Researcher: What is the target, and where does the binder sit?

Modeller: It is a TIGR03618 family F420-dependent PPOX class oxidoreductase from a Chloroflexota bacterium. The binder, a nanobody, is modelled against a site combining a helical surface, strands bearing tryptophans, and acidic loops.

Researcher: The target sequence is: MQTDLRPEDLADLLEQPLIGVLATRRADDTILLSPVWWEWRDGGFNVWAEAEDNGKVRHIRRDSRVSFVMANQDWPYKGLEIRADATVSTTDFYGVLRRTADRFLGTEEAEAMVASHAEGVVIRIQPGHVRGWSYEDEV

The starting nanobody is: EVQLVESGGGLVQAGGSLRLFCAASGFTFSKHLIAWLRQAPGKRREWVALINRKGKLVYADSVKDRFTISRDNAKNTVSLQMNSLKPEDTAIYFCARFSEGGFSLWGQGTQVTVSS

Structure prediction before any mutation:
Amino acid sequence: MQTDLRPEDLADLLEQPLIGVLATRRADDTILLSPVWWEWRDGGFNVWAEAEDNGKVRHIRRDSRVSFVMANQDWPYKGLEIRADATVSTTDFYGVLRRTADRFLGTEEAEAMVASHAEGVVIRIQPGHVRGWSYEDEV
Amino acid sequence: EVQLVESGGGLVQAGGSLRLFCAASGFTFSKHLIAWLRQAPGKRREWVALINRKGKLVYADSVKDRFTISRDNAKNTVSLQMNSLKPEDTAIYFCARFSEGGFSLWGQGTQVTVSS
């Protein structure tokens, strides 16, 4: 197993439509785990979210510390964990929504998703502490 | 506990109408984007219609002006009125709840068969 890999070493993993898990902190310091769509873009991760009635957005605005992980399910196994401070903005919301929906669902479904959302936010995760691994050397 | 159950499928002649229902238990529809999808034999699953949390309706081009999605918050149901049915509409129809990580809940599906 290769360890200490960075996102740049895992380009094939980052191209796959994998569900990511985003960890955010509740007010009582317990953790919320949210399965999310994501993209790797401009040296970081973007996660779109609904702006209203959204626990993970509320948690990040109070405490920006997040953990984020994805891994493939087929041999050889690879994965990436990020620990970072996330930010929330409206920048490029429709772009992130369209690109992630296209990747995970397809083009027609992406247009339906964009048409159905009048507003939203983007959670931006710039890599801080990174932990990447790969079993590629055992194939 | 948390589930979706479709009903109202059946056999209908071309040009006819059918109404599908999706009932939720364990959650409220008004808090979620709900979609109808369909899958014909040998084809990929495709979306048909959706209703978002604010009540906005979106339709696939192939069903626009023939199908109407609606939500009944008092009954916690979503329905799909299908008019002017064609043999090409023959499929298993699913209702599904969408979340930011994809479709988080699916029904078992209901068969619609349109005879010529």

How should I read the comparisons?

Modeller: Every structure, and every verdict on whether an edit strengthens, weakens or maintains binding, is computed rather than measured. Each round edits the running best, initially the starting nanobody, and is compared with it. Numbering runs sequentially along each chain, without an antibody scheme.

Researcher: What comes of K to I at position 56 with E to Y at position 100?

Modeller: Binder K56, in CDR2, hydrogen-bonds to the backbone of target A115. E100, in CDR3, pairs backbones with target W37, rests against W48 and A49, hydrogen-bonds to N54 and the E50 backbone, and forms a salt bridge with the target's own K56. The variant is a poorer predicted binder and is dropped. It has no reliable placement, so blaming the loss of the glutamate's network is only an inference.

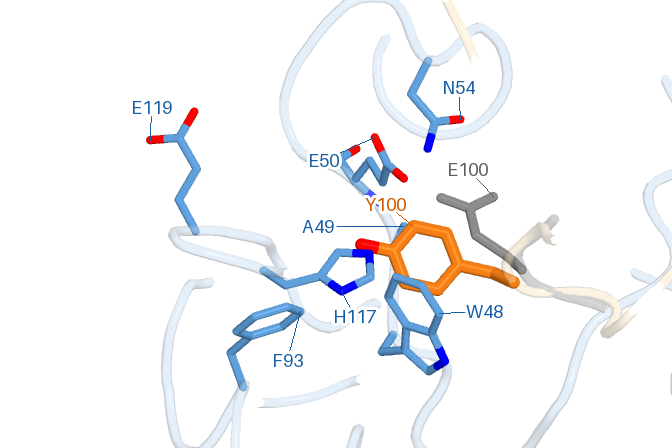
E to Y at position 100, overlaid on the earlier pose near target W48, A49, E50 and N54, with the old side chain gray, the new orange and target residues blue. In every panel, a dashed line is a polar contact in that particular model; some don't hold up in repeat predictions, and the text doesn't count them.

Researcher: And G to A at position 101 with F to Y at position 103?

Modeller: In CDR3, G101 makes a backbone hydrogen bond to target W37, and F103 lies against target L105. The result is a far better predicted binder and becomes the running best. A101 keeps the bond and nestles against target I19, P35 and V36. Y103 retains L105 and adds packing and a hydrogen bond with target E109, while binder L50 gains target M113. The methyl probably fills a hollow and the hydroxyl suits the carboxylate, but neither edit can be credited alone.

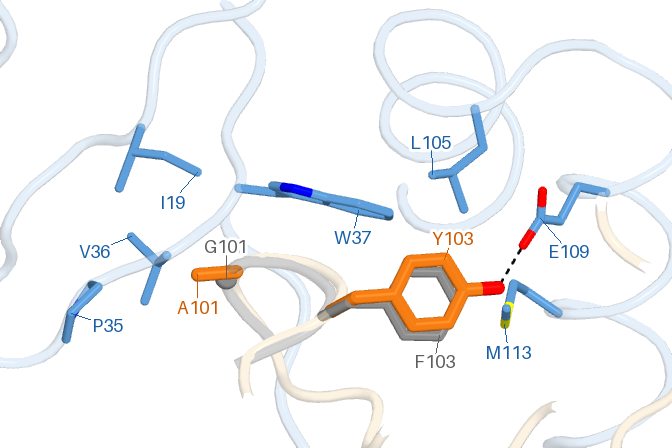
G to A at position 101 and F to Y at position 103, with target I19, P35, V36, W37, L105 and E109.

Researcher: What about L to R at position 33, L to F at position 50 and E to R at position 100?

Modeller: L33, in CDR1, grazes target M113, S116 and H117. L50, in CDR2, sits against target A112, M113 and S116, and E100 holds its polar network. This is a far poorer predicted binder, with no dependable pose, and is discarded. Arginine may be repelled by target K56, though the other edits could also contribute.

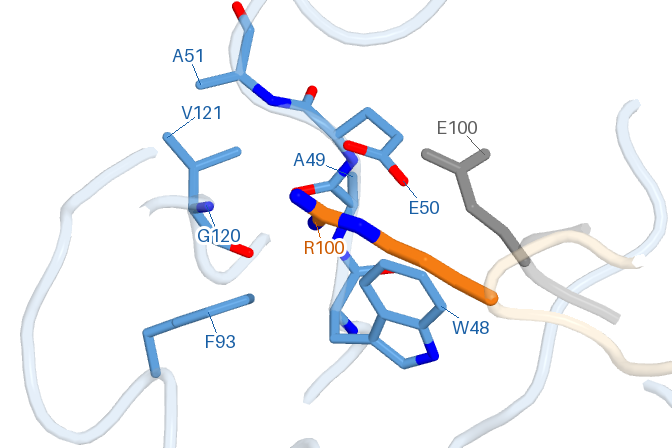
E to R at position 100, overlaid on the earlier pose near target W48, A49 and E50.

Researcher: How about F to Y at position 98, E to Q at position 100 and A to S at position 101?

Modeller: F98, in CDR3, contacts target W37, W48 and M113. E100 pairs with target K56, and A101 meets target I19, P35 and V36. Together the edits give a much poorer predicted binder, so none is kept. Its placement is uncertain. Glutamine removes a charge while the new hydroxyls enter largely nonpolar surroundings, and either could be costly.

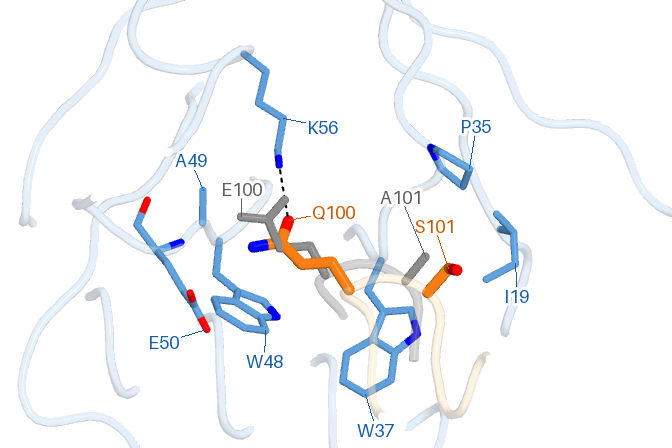
E to Q at position 100 and A to S at position 101, with target I19, P35, W37, W48 and K56.

Researcher: What does K to R at position 54 do?

Modeller: K54, in CDR2, only brushes target E52 and E119. The variant is a comparable predicted binder, so lysine stays. Arginine forms salt bridges with both glutamates, but the cost of shedding water and fixing a flexible side chain may cancel their benefit.

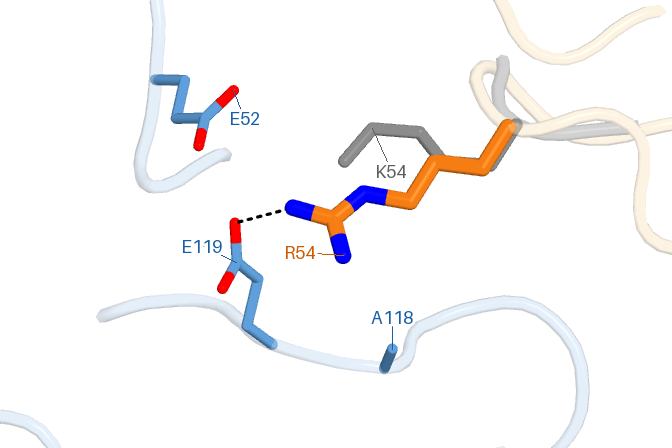
K to R at position 54, with target E52, A118 and E119.

Researcher: And Y to W at position 103?

Modeller: Y103 leans on target L105 and E109 and hydrogen-bonds to the latter. Tryptophan makes a poorer predicted binder and is rejected. It trades those contacts for target M113, while binder L50, V58 and A101 lose target M113, A112 and I19 respectively. The larger ring probably unsettles the surrounding fit.

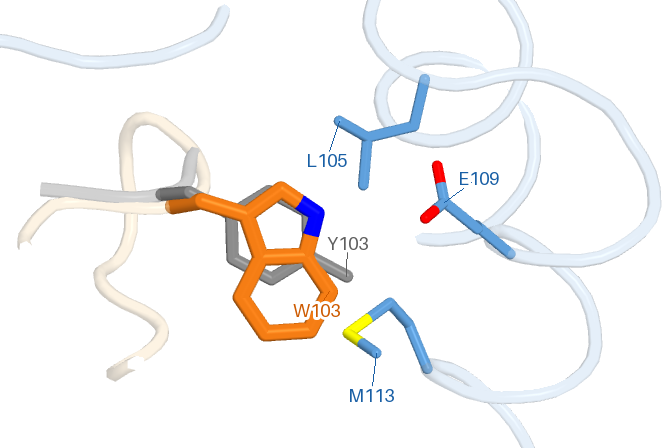
Y to W at position 103, with target L105, E109 and M113.

Researcher: What follows from R to H at position 53 with G to I at position 102?

Modeller: R53, in CDR2, forms salt bridges with target E50 and D53, while G102, in CDR3, skims target W37. A far poorer predicted binder results, and both edits are dropped. H53 scarcely reaches target E50, and I102 hardly meets target I19. Although A101 gains packing on target W37, E100 loses its backbone pairing there, F98 loses target W48, and L50 loses target M113. Lost charge pairing, a distorted CDR3 or both could be responsible.

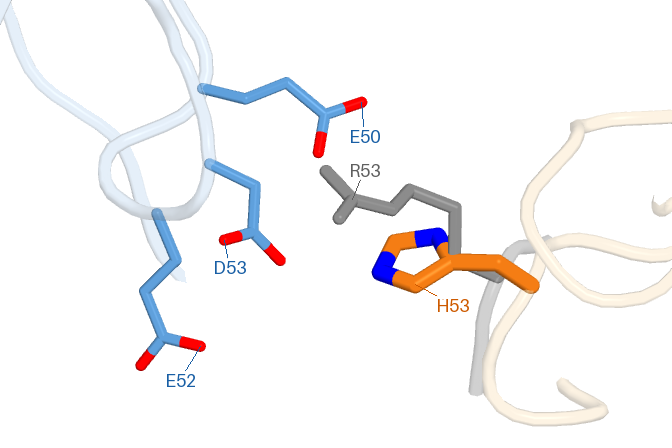
R to H at position 53, with target E50, E52 and D53.

Researcher: How does L to F at position 33 fare?

Modeller: L33 has only glancing contact with target M113, S116 and H117. The variant is a poorer predicted binder, so leucine remains. Phenylalanine presses against target E50, S116 and H117, but binder L50 loses S116. The ring may gain its contacts at a neighbour's expense.

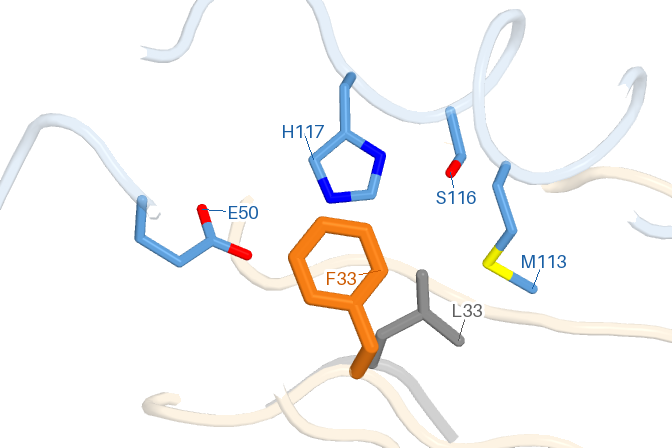
L to F at position 33, with target E50, M113, S116 and H117.

Researcher: And V to A at position 58?

Modeller: V58, in CDR2, covers A112, A115 and S116 on the target helix. Alanine yields a poorer predicted binder and is not kept. It just grazes A112, and binder L50 loses S116, although binder L33 and K56 gain packing on target M113 and A115 respectively. Valine's branches seem to fill space that a methyl cannot.

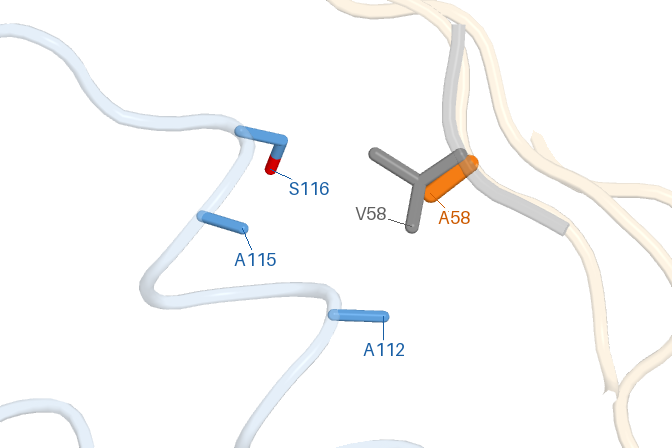
V to A at position 58, with target A112, A115 and S116.

Researcher: What about S to Q at position 104?

Modeller: S104, in CDR3, has no persistent contact with the target. The edited design is a better predicted binder and becomes the running best. Glutamine makes no lasting contact either, and binder V58 loses target S116, so the contacts do not explain the gain.

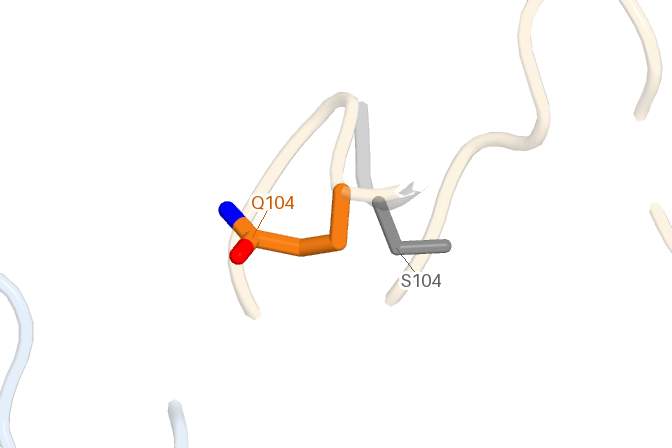
S to Q at position 104, with no target residue near enough to draw.

Researcher: And S to N at position 99?

Modeller: S99, in CDR3, lightly touches target W48. This is about as good a predicted binder, leaving the running best unchanged. Asparagine touches W48 just as lightly, which may be why it matters little, though binder A101 loses target I19.

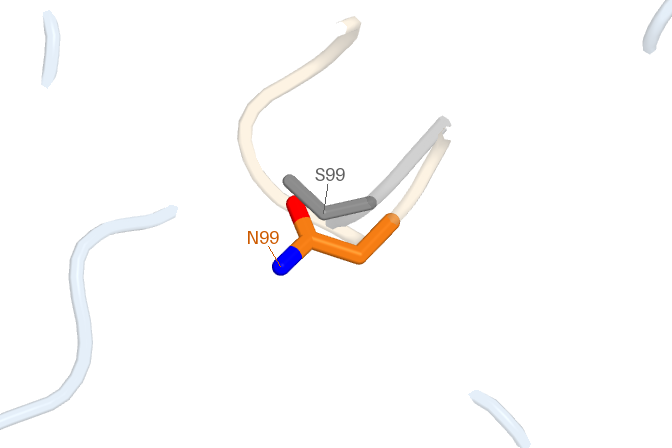
S to N at position 99, with no target residue within drawing range.

Researcher: What happens with N to G at position 52?

Modeller: N52, in CDR2, rests on target S116 and hydrogen-bonds to its backbone. Glycine gives a better predicted binder and is carried forward. It hardly reaches S116, but binder K54 now meets target A118, and binder K56 meets target S116 and A118. Framework residues W47 and D61 lose contacts with target E108. Removing the side chain may let CDR2 settle more comfortably.

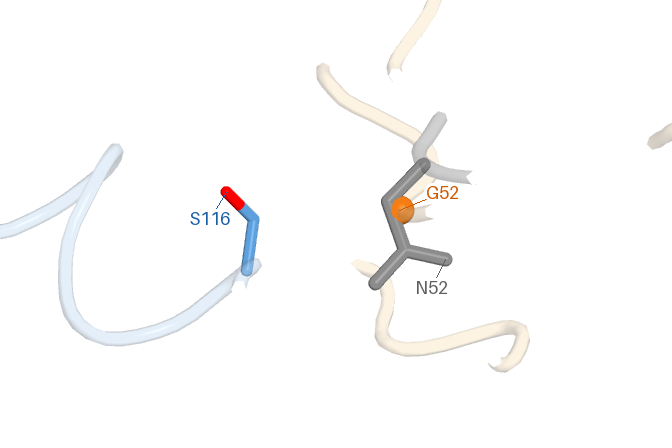
N to G at position 52, with target S116.

Researcher: How about F to I at position 29, K to R at position 56 and S to N at position 99?

Modeller: F29, in CDR1, has no stable target contact, binder K56 lies against target S116 and A118, and S99 brushes target W48. The combination is a better predicted binder and becomes the running best. R56 adds packing on target H117 and a hydrogen bond to its backbone, while I29 stays out of contact and N99 remains marginal. E100 gains target V36, and A101 loses target I19. Arginine's reach may help, but this round does not isolate it.

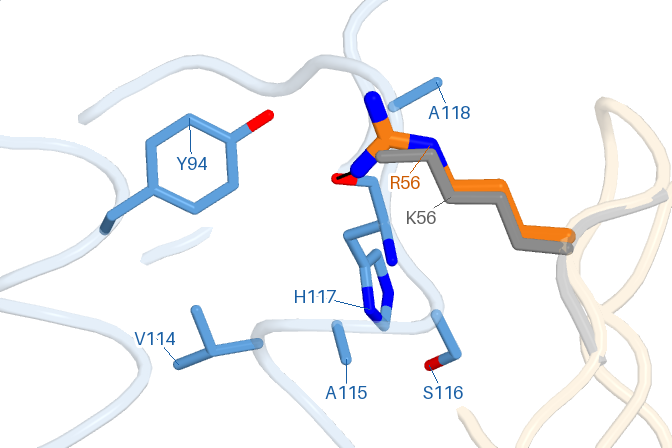
K to R at position 56, with target S116, H117 and A118.

Researcher: And F to W at position 98 with E to V at position 100?

Modeller: F98 sits among target W37, W48, M113 and H117, and E100 bonds with target W37, E50, N54 and K56. The pair produces a far poorer predicted binder, which cannot be placed reliably and is dropped. Valine cannot replace glutamate's side-chain bonds, and tryptophan may be too bulky.

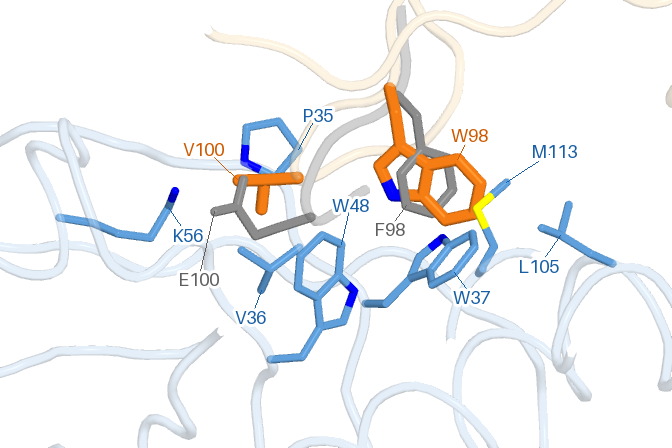
F to W at position 98 and E to V at position 100, overlaid on the earlier pose near target W37, W48, K56 and M113.

Researcher: What does Y to R at position 103 do?

Modeller: Y103 now contacts target L105, E109 and M113, still hydrogen-bonding to E109. With arginine the design is a far poorer predicted binder, so tyrosine stays. No trustworthy pose emerges. A charge complementary to E109 apparently cannot substitute for a well-fitting ring.

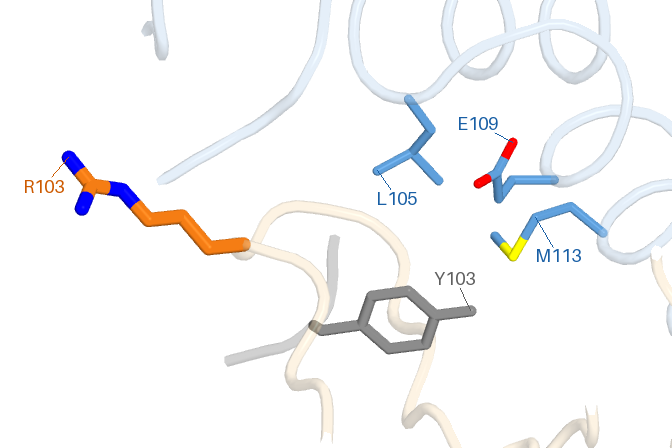
Y to R at position 103, with target L105, E109 and M113.

Researcher: What about F to Y at position 98 with E to Y at position 100?

Modeller: F98 lies against target W37, W48, M113 and H117, while E100 keeps its hydrogen bonds and its salt bridge to target K56. This variant is a much poorer predicted binder and is set aside, its pose unresolved. Every replacement of E100 so far accompanies a setback, which suggests that it matters, though it is never edited alone.

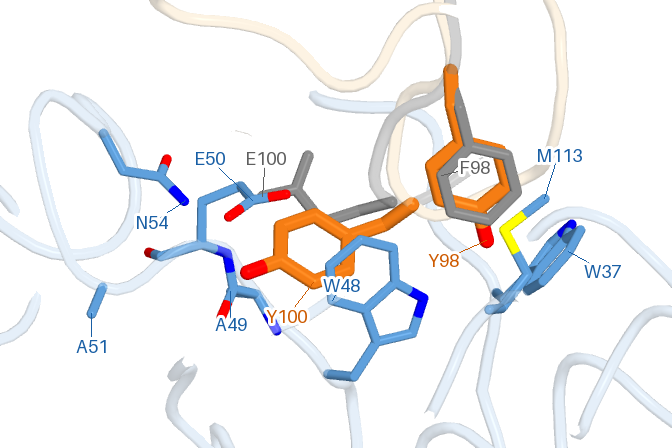
F to Y at position 98 and E to Y at position 100, overlaid on the earlier pose near target W37, W48, N54 and M113.

Researcher: And R to I at position 56?

Modeller: R56 runs along target S116, H117 and A118, bonding to the H117 backbone. Isoleucine makes a similar predicted binder, and arginine is retained. I56 keeps S116 and A118 but not H117, and binder L50 loses target S116. The hydrogen bond therefore looks dispensable, and suspicion for the first round's result falls more on position 100.

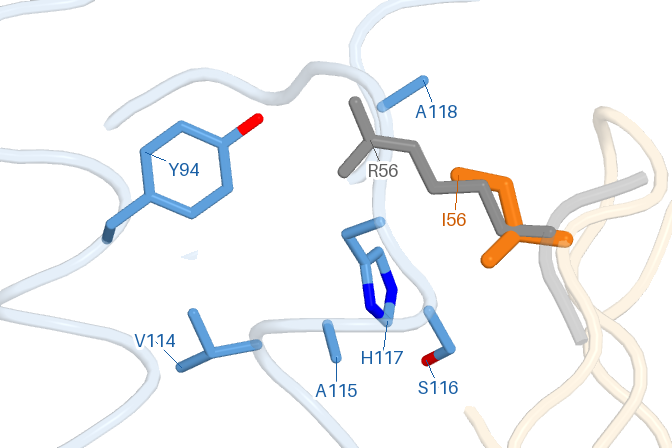
R to I at position 56, with target S116, H117 and A118.

Researcher: How does Y to W at position 103 fare in this running best?

Modeller: Y103 has its contacts with target L105, E109 and M113, including the E109 hydrogen bond. Again tryptophan gives a poorer predicted binder and is rejected. Only M113 remains in contact. Nothing is lost elsewhere this time, suggesting that tyrosine's own interactions make the difference.

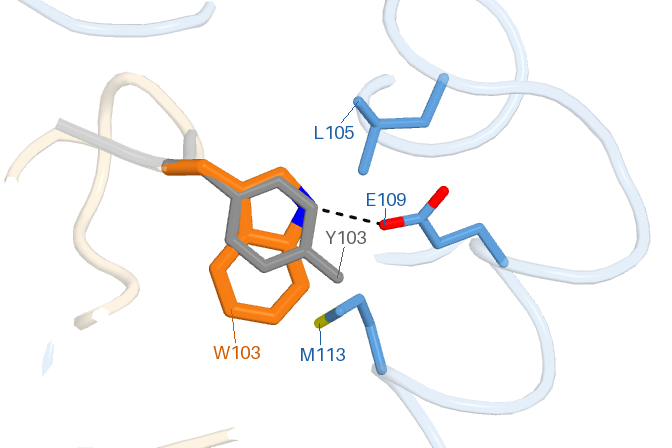
Y to W at position 103, beside target L105, E109 and M113.

Researcher: Which design is best overall?

Modeller: It is this one: EVQLVESGGGLVQAGGSLRLFCAASGFTISKHLIAWLRQAPGKRREWVALIGRKGRLVYADSVKDRFTISRDNAKNTVSLQMNSLKPEDTAIYFCARFNEAGYQLWGQGTQVTVSS

It carries I29, G52, R56, N99, A101, Y103 and Q104. It is a far better predicted binder than the start, with a confidently modelled interface.

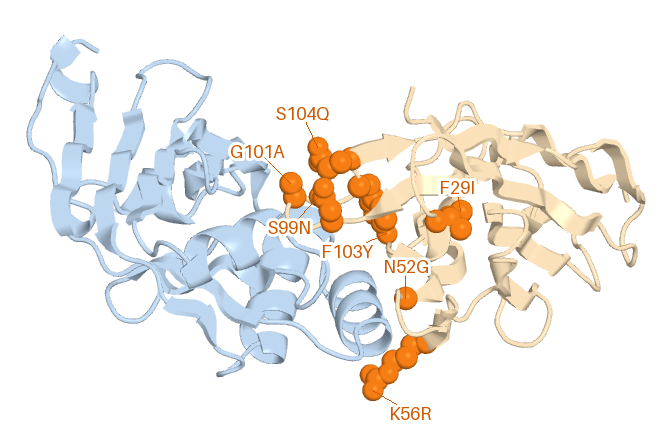
The whole final complex, with the target pale blue, the binder pale orange and side chains that differ from the start as orange spheres.

Researcher: So what does this target want from a binder?

Modeller: The predictions favor a closely fitted CDR3: phenylalanine at 98 against the target's tryptophans, glutamate at 100 facing target N54 and K56, a small nonpolar alanine at 101, and tyrosine at 103 spanning target L105 and E109. Among these, only position 103 is examined alone.

In CDR2 they favor arginine at 53 beside the acidic loop, glycine at 52, and medium-sized hydrophobic side chains at 50 and 58, which join framework W47 on the target helix. Position 54 accepts lysine or arginine, and 56 accepts arginine or isoleucine.

They disfavor phenylalanine at 33, alanine at 58, tryptophan or arginine at 103, and combinations that replace E100 or change R53 and G102 together. Extra contacts alone do not ensure a better predicted binder, so judge each edit by what happens to its neighbours too.